The target is a DUF3343 domain-containing protein from Actinomycetota.

Target sequence: MLFKSGWRNQQTKENLVQDYSVVTFYSTHHALKAEKVLKKEVEILVVPVPRSISANCGIALKFPTSEAKKTEEILARNRVAFEGIFPWPNG

Starting nanobody, numbered sequentially along the chain: QVQLQESGGGLVQAGGSLRLTCALSERTSDIHVLGWFRQPPGKEREFVASLWWDLDLTHYTDSVKGRFTISRDNAENTLYLQMNSLKTEDTAVYYCAALTRPFILRPDNADYWGQGTQVTVSS

A model of the two together, with the target as the first chain:
Amino acid sequence: MLFKSGWRNQQTKENLVQDYSVVTFYSTHHALKAEKVLKKEVEILVVPVPRSISANCGIALKFPTSEAKKTEEILARNRVAFEGIFPWPNG
Amino acid sequence: QVQLQESGGGLVQAGGSLRLTCALSERTSDIHVLGWFRQPPGKEREFVASLWWDLDLTHYTDSVKGRFTISRDNAENTLYLQMNSLKTEDTAVYYCAALTRPFILRPDNADYWGQGTQVTVSS
Repeated sequence: MLFKSGWRNQQTKENLVQDYSVVTFYSTHHALKAEKVLKKEVEILVVPVPRSISANCGIALKFPTSEAKKTEEILARNRVAFEGIFPWPNG
Repeated sequence: QVQLQESGGGLVQAGGSLRLTCALSERTSDIHVLGWFRQPPGKEREFVASLWWDLDLTHYTDSVKGRFTISRDNAENTLYLQMNSLKTEDTAVYYCAALTRPFILRPDNADYWGQGTQVTVSS
């Protein structure tokens, strides 16, 4: 990228907009195991399950949607069961 | 076996609108997510939009947000893509796809595909 003299005071510096997803779980145990195996490879955050989604466990893991395939593969490889993966409401 | 059939493609001027339709041959309770992909000339198939069938959840690729709307008619077993403010870069073969798991729909995980409908946007 070329040097952008003066533009730091402008909205022309692109704000990176990133879609997020959440993975939901059958129990708190599943969620904590998932967090342990994912945190070293995927940017995750523990969040409450959004009200638009029904889940058996009230906590979920939020991550960038671009990481959804990787997240699914890591959970499968570590034999961590999960209920589903849904878009995070960007409200 | 679920069959997906797209229709509504065609030639349209930039700035115009089209509505794509995807008819499902039968309803099955195991379909969780439906969506649209497109393949521009000489490029790989790319995600456009998805809809969780039983939830009020949709997802769009950034380049179509605010211009495209995915929707469904449960009684008719039909998925729609309303495409407004069309641009020449929207030119592609559009594919309907379905996924039998409640996951993010991707080209590599879709369980059913339609045959595609051509959308051509002229300047």

All structures and outcomes here are computed predictions, assessed at the binding interface rather than measured.

## Round 1

What happens when the starting nanobody, the first parent, gets phenylalanine in place of Arg101, leucine in place of Pro102 and serine in place of Arg106, all in CDR3?

Result: It is predicted to bind far worse, with no reliable placement on the target. In the parent, Pro102 hydrogen-bonds backbone to backbone with target Ile85, and Arg106 forms a salt bridge with target Glu72. Losing proline's rigidity or arginine's charge could be responsible.

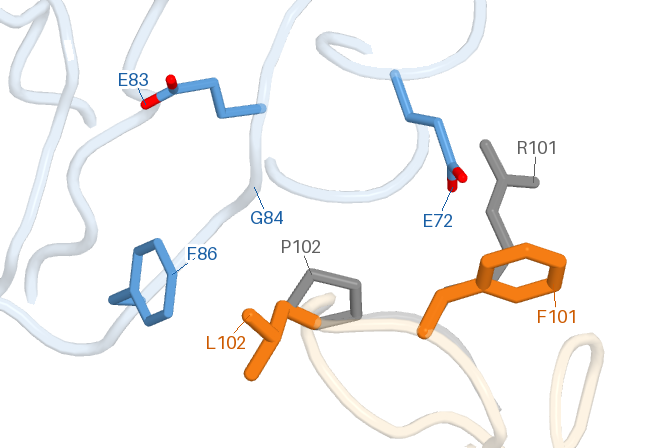
Leucine in place of Pro102 and phenylalanine in place of Arg101, overlaid on the parent's pose near target Glu72 and Phe86, with old side chains gray, new ones orange and target residues blue. In every panel, a dashed line is a polar contact in that particular model; the text goes by what most predictions agree on, which may be fewer bonds.

## Round 2

How does the parent respond to glycine in place of Asp56 in CDR2 and tryptophan in place of Arg106?

Result: The pair is predicted to be neutral and is not kept. Position 56 makes no lasting contact either way. Trp106 still rests on target Lys69 but cannot form the salt bridge to Glu72. The pose shifts and binder Arg101 takes over that bridge, perhaps compensating.

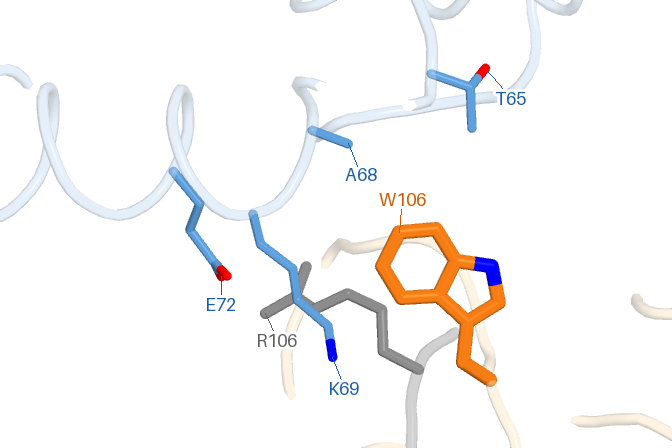
Tryptophan in place of Arg106, beside target Ala68, Lys69 and Glu72.

## Round 3

What about alanine in place of Phe103 and leucine in place of Ile104, both in CDR3?

Result: The modelled interaction gets stronger, and this becomes the parent. Ala103 gives up phenylalanine's packing against target Glu72, Phe82 and Gly84, while Leu104 keeps target Ala68 and Ile85 but leaves Phe86. Binder Trp52 gains a hydrogen bond to the Ile85 backbone, and Arg101 a salt bridge to Glu72. Removing bulk may let these neighbours settle closer.

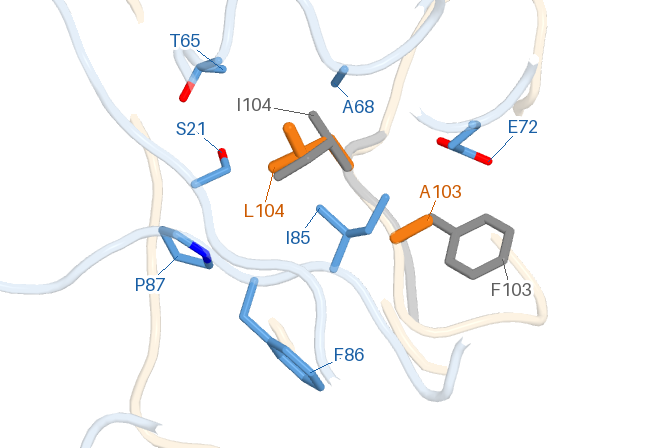
Alanine in place of Phe103 and leucine in place of Ile104, near target Ala68, Glu72 and Ile85.

## Round 4

What follows from phenylalanine in place of Trp52 in CDR2 and lysine in place of Ala103?

Result: The variant comes out behind in the prediction. Phe52 still lies against target Phe86 and Pro87, but has no ring NH to donate to the Ile85 backbone. Lys103 gains a salt bridge to target Glu72 as binder Arg101 loses its own, so the new charge pair may be only an exchange.

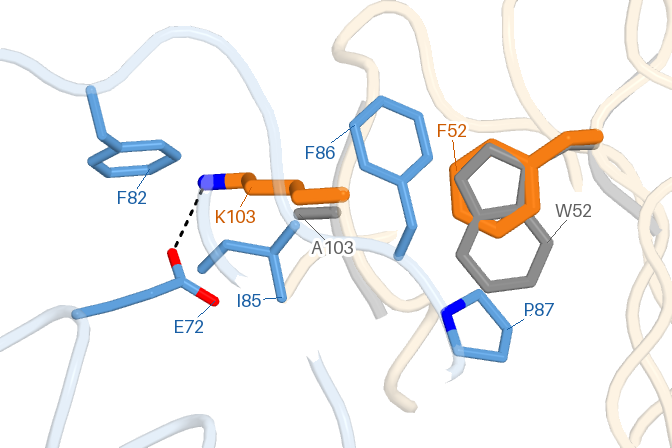
Phenylalanine in place of Trp52 and lysine in place of Ala103, near target Glu72, Ile85 and Phe86.

## Round 5

How does the design fare with lysine in place of Leu57 in CDR2 and glutamine in place of Arg106?

Result: The edits are predicted to be strongly deleterious, leaving no trustworthy pose. Leu57 covered target Ile53, Phe86 and Pro87, a nonpolar patch that probably suits a charge poorly. Glutamine also cannot reproduce arginine's salt bridge to target Glu72.

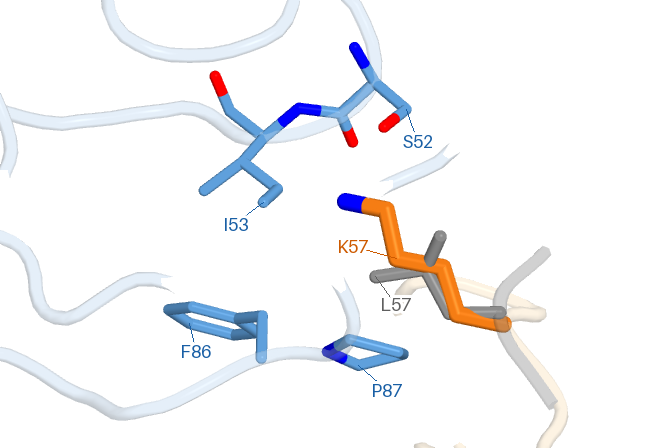
Lysine in place of Leu57, overlaid on the parent's pose near target Ile53, Phe86 and Pro87.

## Round 6

What is the effect of arginine in place of Leu57 and histidine in place of Pro102?

Result: They are expected to reduce affinity. Arg57 keeps target Pro87 but loses Ile53 and Phe86. His102 preserves proline's contacts, including the backbone bond to target Ile85, although binder Leu104 slips off that residue. Thinner hydrophobic packing is a plausible cause.

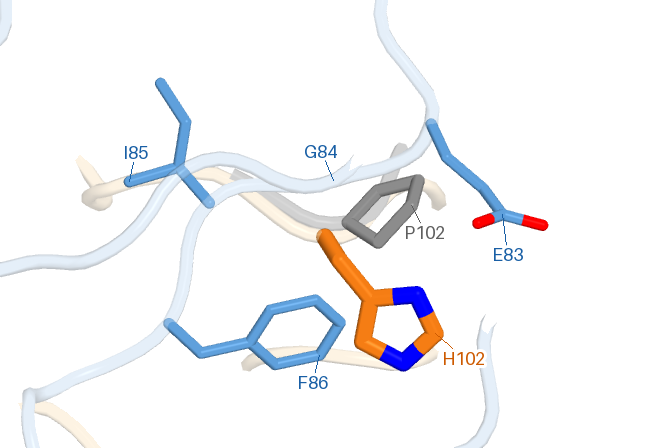
Histidine in place of Pro102, beside target Gly84, Ile85 and Phe86.

## Round 7

What happens with tyrosine in place of Thr58 in CDR2 and tyrosine in place of Leu104?

Result: The design is predicted to bind far better and becomes the parent. Position 58 only grazes target Pro87, before and after. Tyr104 keeps leucine's contacts with target Ala68 and Ile85, adds Ser21, Thr65 and Pro87, and hydrogen-bonds to Ser21. A broad ring with a polar tip seems well matched to this site between helix and strands, making it the likelier contributor.

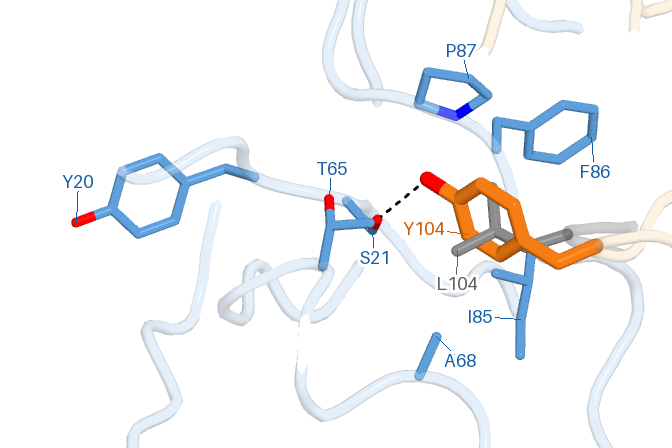
Tyrosine in place of Leu104, among target Ser21, Thr65, Ala68, Ile85 and Pro87.

## Round 8

What comes of phenylalanine in place of Leu55, glutamine in place of Leu57 and leucine in place of Arg106?

Result: The variant falls far behind in the prediction, with no dependable binding position. Both CDR2 leucines lay against target Phe86, and Arg106 paired with target Glu72. Added bulk at 55, polarity at 57 or the missing charge at 106 could each matter.

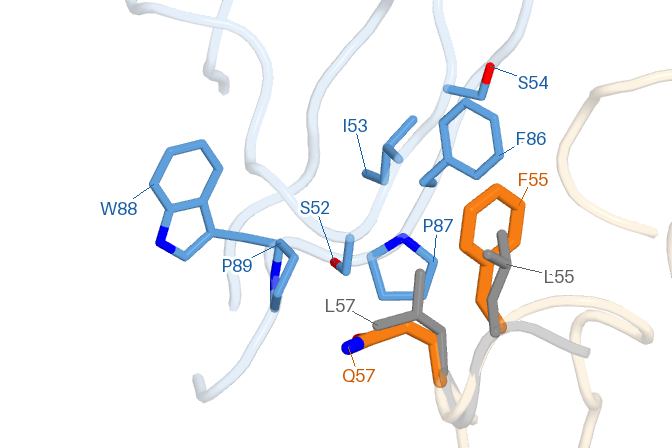
Phenylalanine in place of Leu55 and glutamine in place of Leu57, overlaid on the parent's pose near target Ile53, Phe86 and Pro87.

## Round 9

How about glycine in place of Asp56, methionine in place of Ala103 and tryptophan in place of Arg106?

Result: Together they are expected to enhance affinity, and all are carried forward. Gly56 makes no lasting contact. Flexible Met103 reaches target Glu72 and Phe82, where alanine made little contact. Trp106 spreads across the target helix at Ala68, Lys69 and Glu72, trading a salt bridge for a hydrogen bond to Glu72 and removing a positive charge beside Lys69. The edits at 56 and 106 were predicted neutral in round 2, so Met103 or the changed surroundings probably matter.

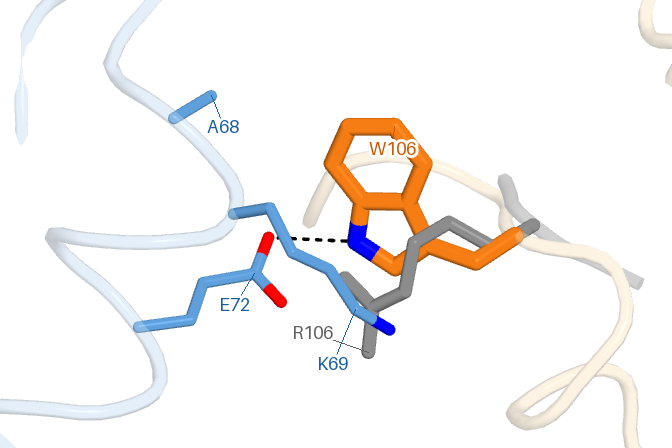
Tryptophan in place of Arg106, beside target Ala68, Lys69 and Glu72.

## Round 10

What do tyrosine in place of Leu55 and arginine in place of Tyr104 do?

Result: They are predicted to be highly deleterious, and no convincing complex forms. Arginine would put a charge where the ring of Tyr104 met target Ala68, Ile85 and Pro87, probably a poor fit. Tyr55 may also disturb the contact with target Phe86.

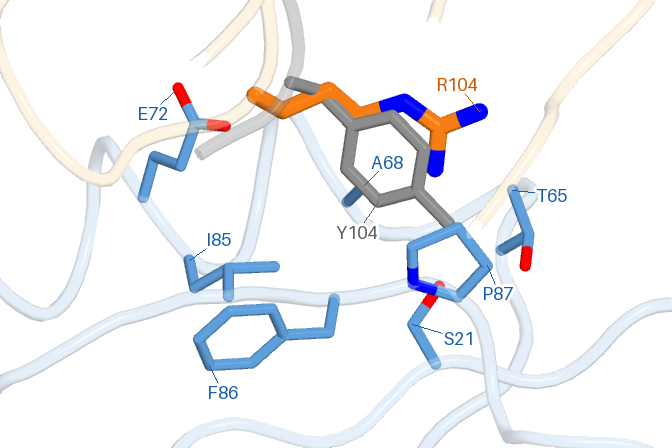
Arginine in place of Tyr104, overlaid on the parent's pose near target Ser21, Ala68 and Ile85.

## Round 11

What changes with methionine in place of Pro102 and serine in place of Trp106?

Result: The modelled interaction gets much weaker. Met102 retains the backbone bond to target Ile85 and contact with Phe86, but loses Gly84. Ser106 keeps none of tryptophan's contacts with the target helix, probably because it is too short.

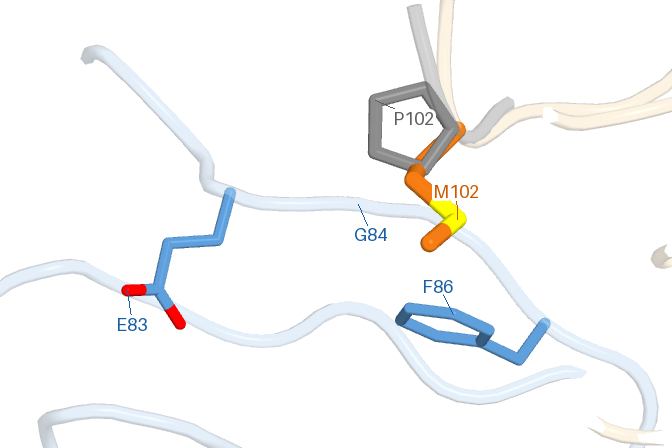
Methionine in place of Pro102, beside target Glu83, Gly84 and Phe86.

## Round 12

How does the parent respond to isoleucine in place of Trp52, tyrosine in place of Leu55 and glutamate in place of His59?

Result: It is predicted to bind far worse, in a shifted pose. Ile52 loses the hydrogen bond to target Ile85 and only brushes Phe86 and Pro87. Tyr55 adds target Ile53, and position 59 stays marginal. Binder Leu57 leaves Phe86, and framework Lys65 loses its salt bridge to target Asp19. Tryptophan may have been anchoring this side of the interface.

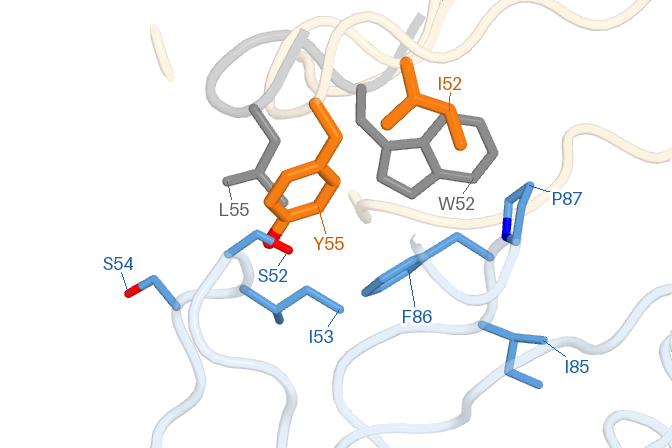
Isoleucine in place of Trp52 and tyrosine in place of Leu55, near target Ile53, Phe86 and Pro87.

## Round 13

What about serine in place of Tyr58 and asparagine in place of Asp108 in CDR3?

Result: The pair is predicted to be neutral, so the parent stays. Ser58 skims target Pro87 as tyrosine did, which supports Tyr104 as the main contributor in round 7. Asn108 loses the salt bridge to target Lys69, suggesting that this charge pair adds little.

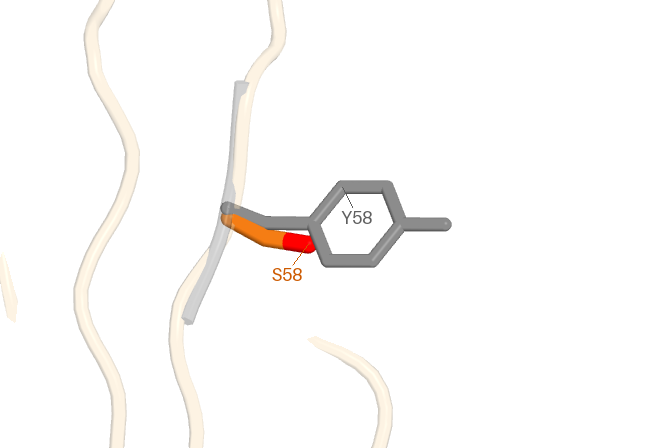
Serine in place of Tyr58, with no target residue near enough to be drawn.

## Round 14

What follows from tyrosine in place of Trp52 and tyrosine in place of Trp106?

Result: Affinity is expected to drop sharply. Tyr52 reproduces tryptophan's contacts, including the bond to the target Ile85 backbone. Tyr106 holds only target Lys69, losing Ala68 and the hydrogen bond to Glu72. The contacts point toward position 106, though the edits are not tested separately.

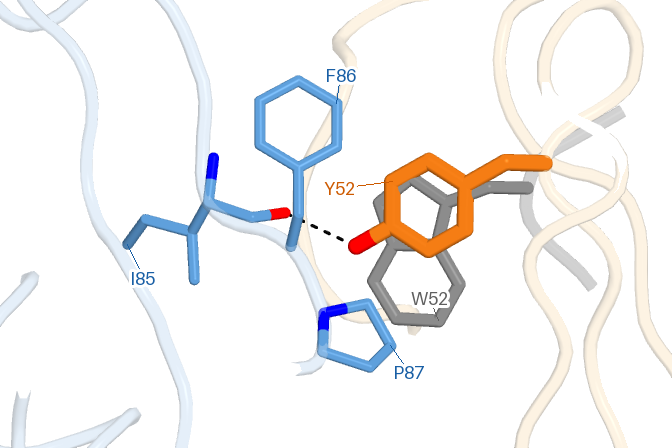
Tyrosine in place of Trp52, beside target Ile85, Phe86 and Pro87.

## Round 15

What is the effect of lysine in place of Leu57, histidine in place of Arg101 and threonine in place of Pro102?

Result: The variant comes out far behind in the prediction and adopts a different pose. Lys57 abandons target Phe86, Pro87 and Pro89 for a hydrogen bond to the Ser54 backbone. His101 and Thr102 both gain hydrogen bonds to target Glu72, and the backbone bond to Ile85 survives. The polar gains apparently do not repay the lost packing.

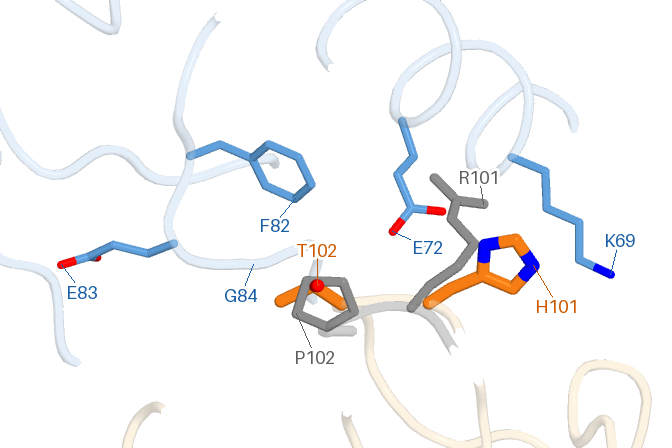
Histidine in place of Arg101 and threonine in place of Pro102, with the parent overlaid on the new pose near target Lys69, Glu72 and Phe82.

## Round 16

How does the design fare with arginine in place of Met103, proline in place of Tyr104 and proline in place of Trp106?

Result: The edits are predicted to be severely deleterious, with no credible pose. They remove the side chains covering target Ser21, Ala68, Glu72 and Phe82, and the prolines may also distort CDR3.

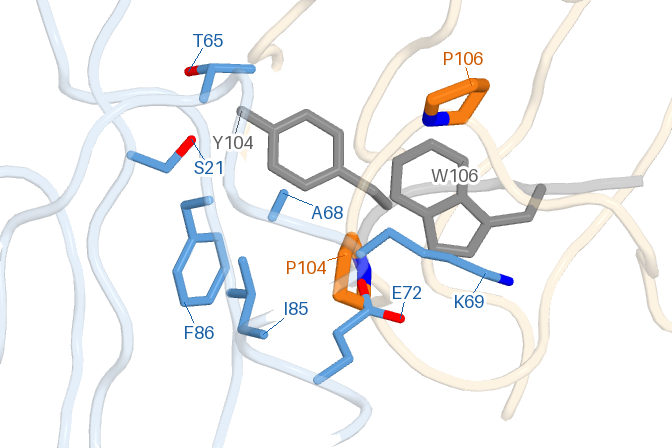
Proline in place of Tyr104 and of Trp106, overlaid on the parent's pose near target Ala68, Glu72 and Ile85.

## Round 17

What happens with threonine in place of Tyr58, arginine in place of Trp106 and leucine in place of Pro107?

Result: The modelled interaction weakens greatly. Position 58 stays peripheral. Arg106 restores the salt bridge to target Glu72, but loses Ala68 and sits near the like-charged Lys69. Neither residue at 107 makes lasting contact, though proline may help shape the loop.

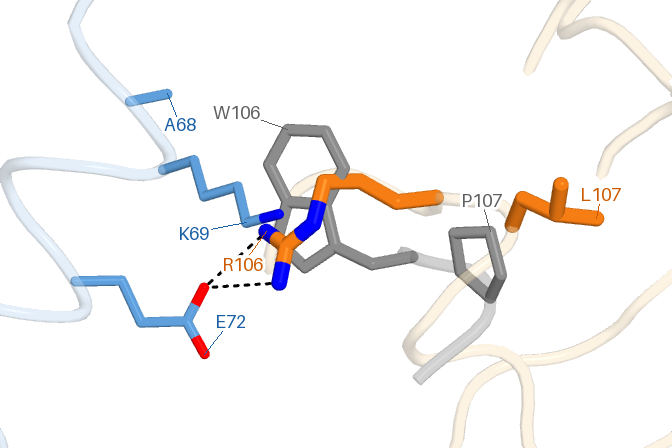
Arginine in place of Trp106 and leucine in place of Pro107, near target Ala68, Lys69 and Glu72.

## Round 18

What comes of tyrosine in place of Leu57 and leucine in place of Met103?

Result: The design is predicted to bind much worse, and the pose shifts. Tyr57 gains target Ile53 and a hydrogen bond to Ser52 but leaves Phe86. Leu103 keeps target Phe82 and trades Glu72 for Gly84 and Ile85. Side-chain shape may matter here as well as hydrophobicity.

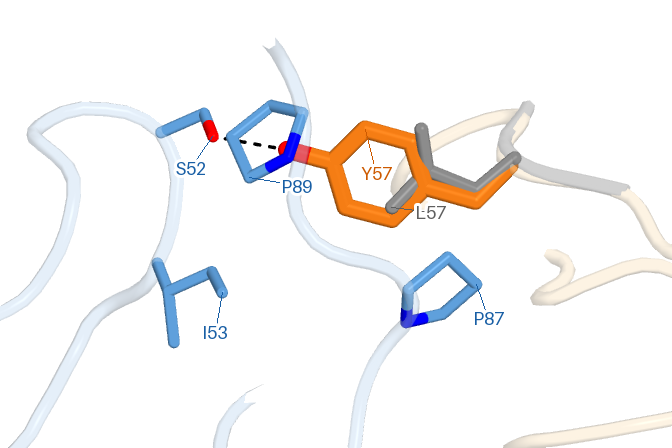
Tyrosine in place of Leu57, with the parent overlaid on the new pose near target Ser52, Ile53 and Pro87.

## Round 19

What do lysine in place of Tyr104 and glycine in place of Asp108 do?

Result: They are expected to reduce affinity greatly, leaving no reliable pose. Losing the Asp108 salt bridge to target Lys69 seemed tolerable in round 13, so suspicion falls on Lys104, a charge replacing the ring against target Ala68 and Ile85. Glycine could also loosen the loop.

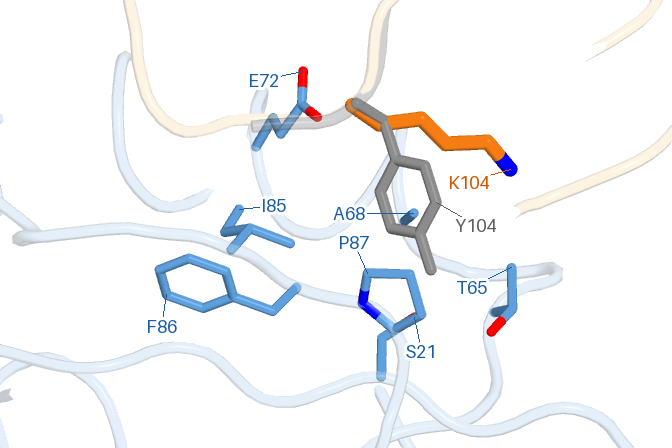
Lysine in place of Tyr104, overlaid on the parent's pose near target Ser21, Ala68 and Ile85.

## What the predictions favor

The best design is that of round 9, predicted to bind far better than the start. It carries Gly56, Tyr58, Met103, Tyr104 and Trp106.

Final sequence: QVQLQESGGGLVQAGGSLRLTCALSERTSDIHVLGWFRQPPGKEREFVASLWWDLGLYHYTDSVKGRFTISRDNAENTLYLQMNSLKTEDTAVYYCAALTRPMYLWPDNADYWGQGTQVTVSS

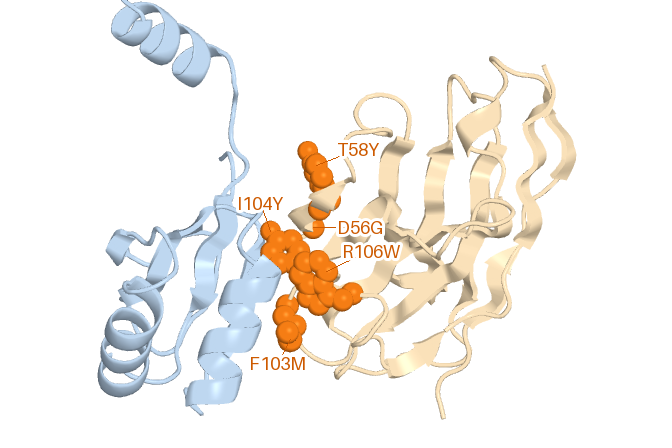
The whole final complex, with the target pale blue, the binder pale orange and side chains that differ from the start as orange spheres.

Edits always came in groups, so individual preferences are inferences. Along the target strand from Gly84 to Pro87, the predictions favor nonpolar cover from binder Trp52, Leu55, Leu57 and Pro102, with Trp52 and the backbone of Pro102 hydrogen-bonding to target Ile85.

Toward the target helix, they favor tyrosine at binder position 104, packing widely and bonding to target Ser21. Tryptophan at 106 covers target Ala68, Lys69 and Glu72, in company with a flexible methionine at 103 that reaches Phe82. Binder positions 58 and 108 appear more forgiving.

The predictions argue against charged or polar residues at binder position 57, positive charges at 104, smaller side chains at 52 or 106, and replacing Pro102. Overall, this target appears to reward well-fitted packing with a few hydrogen bonds more than extra salt bridges.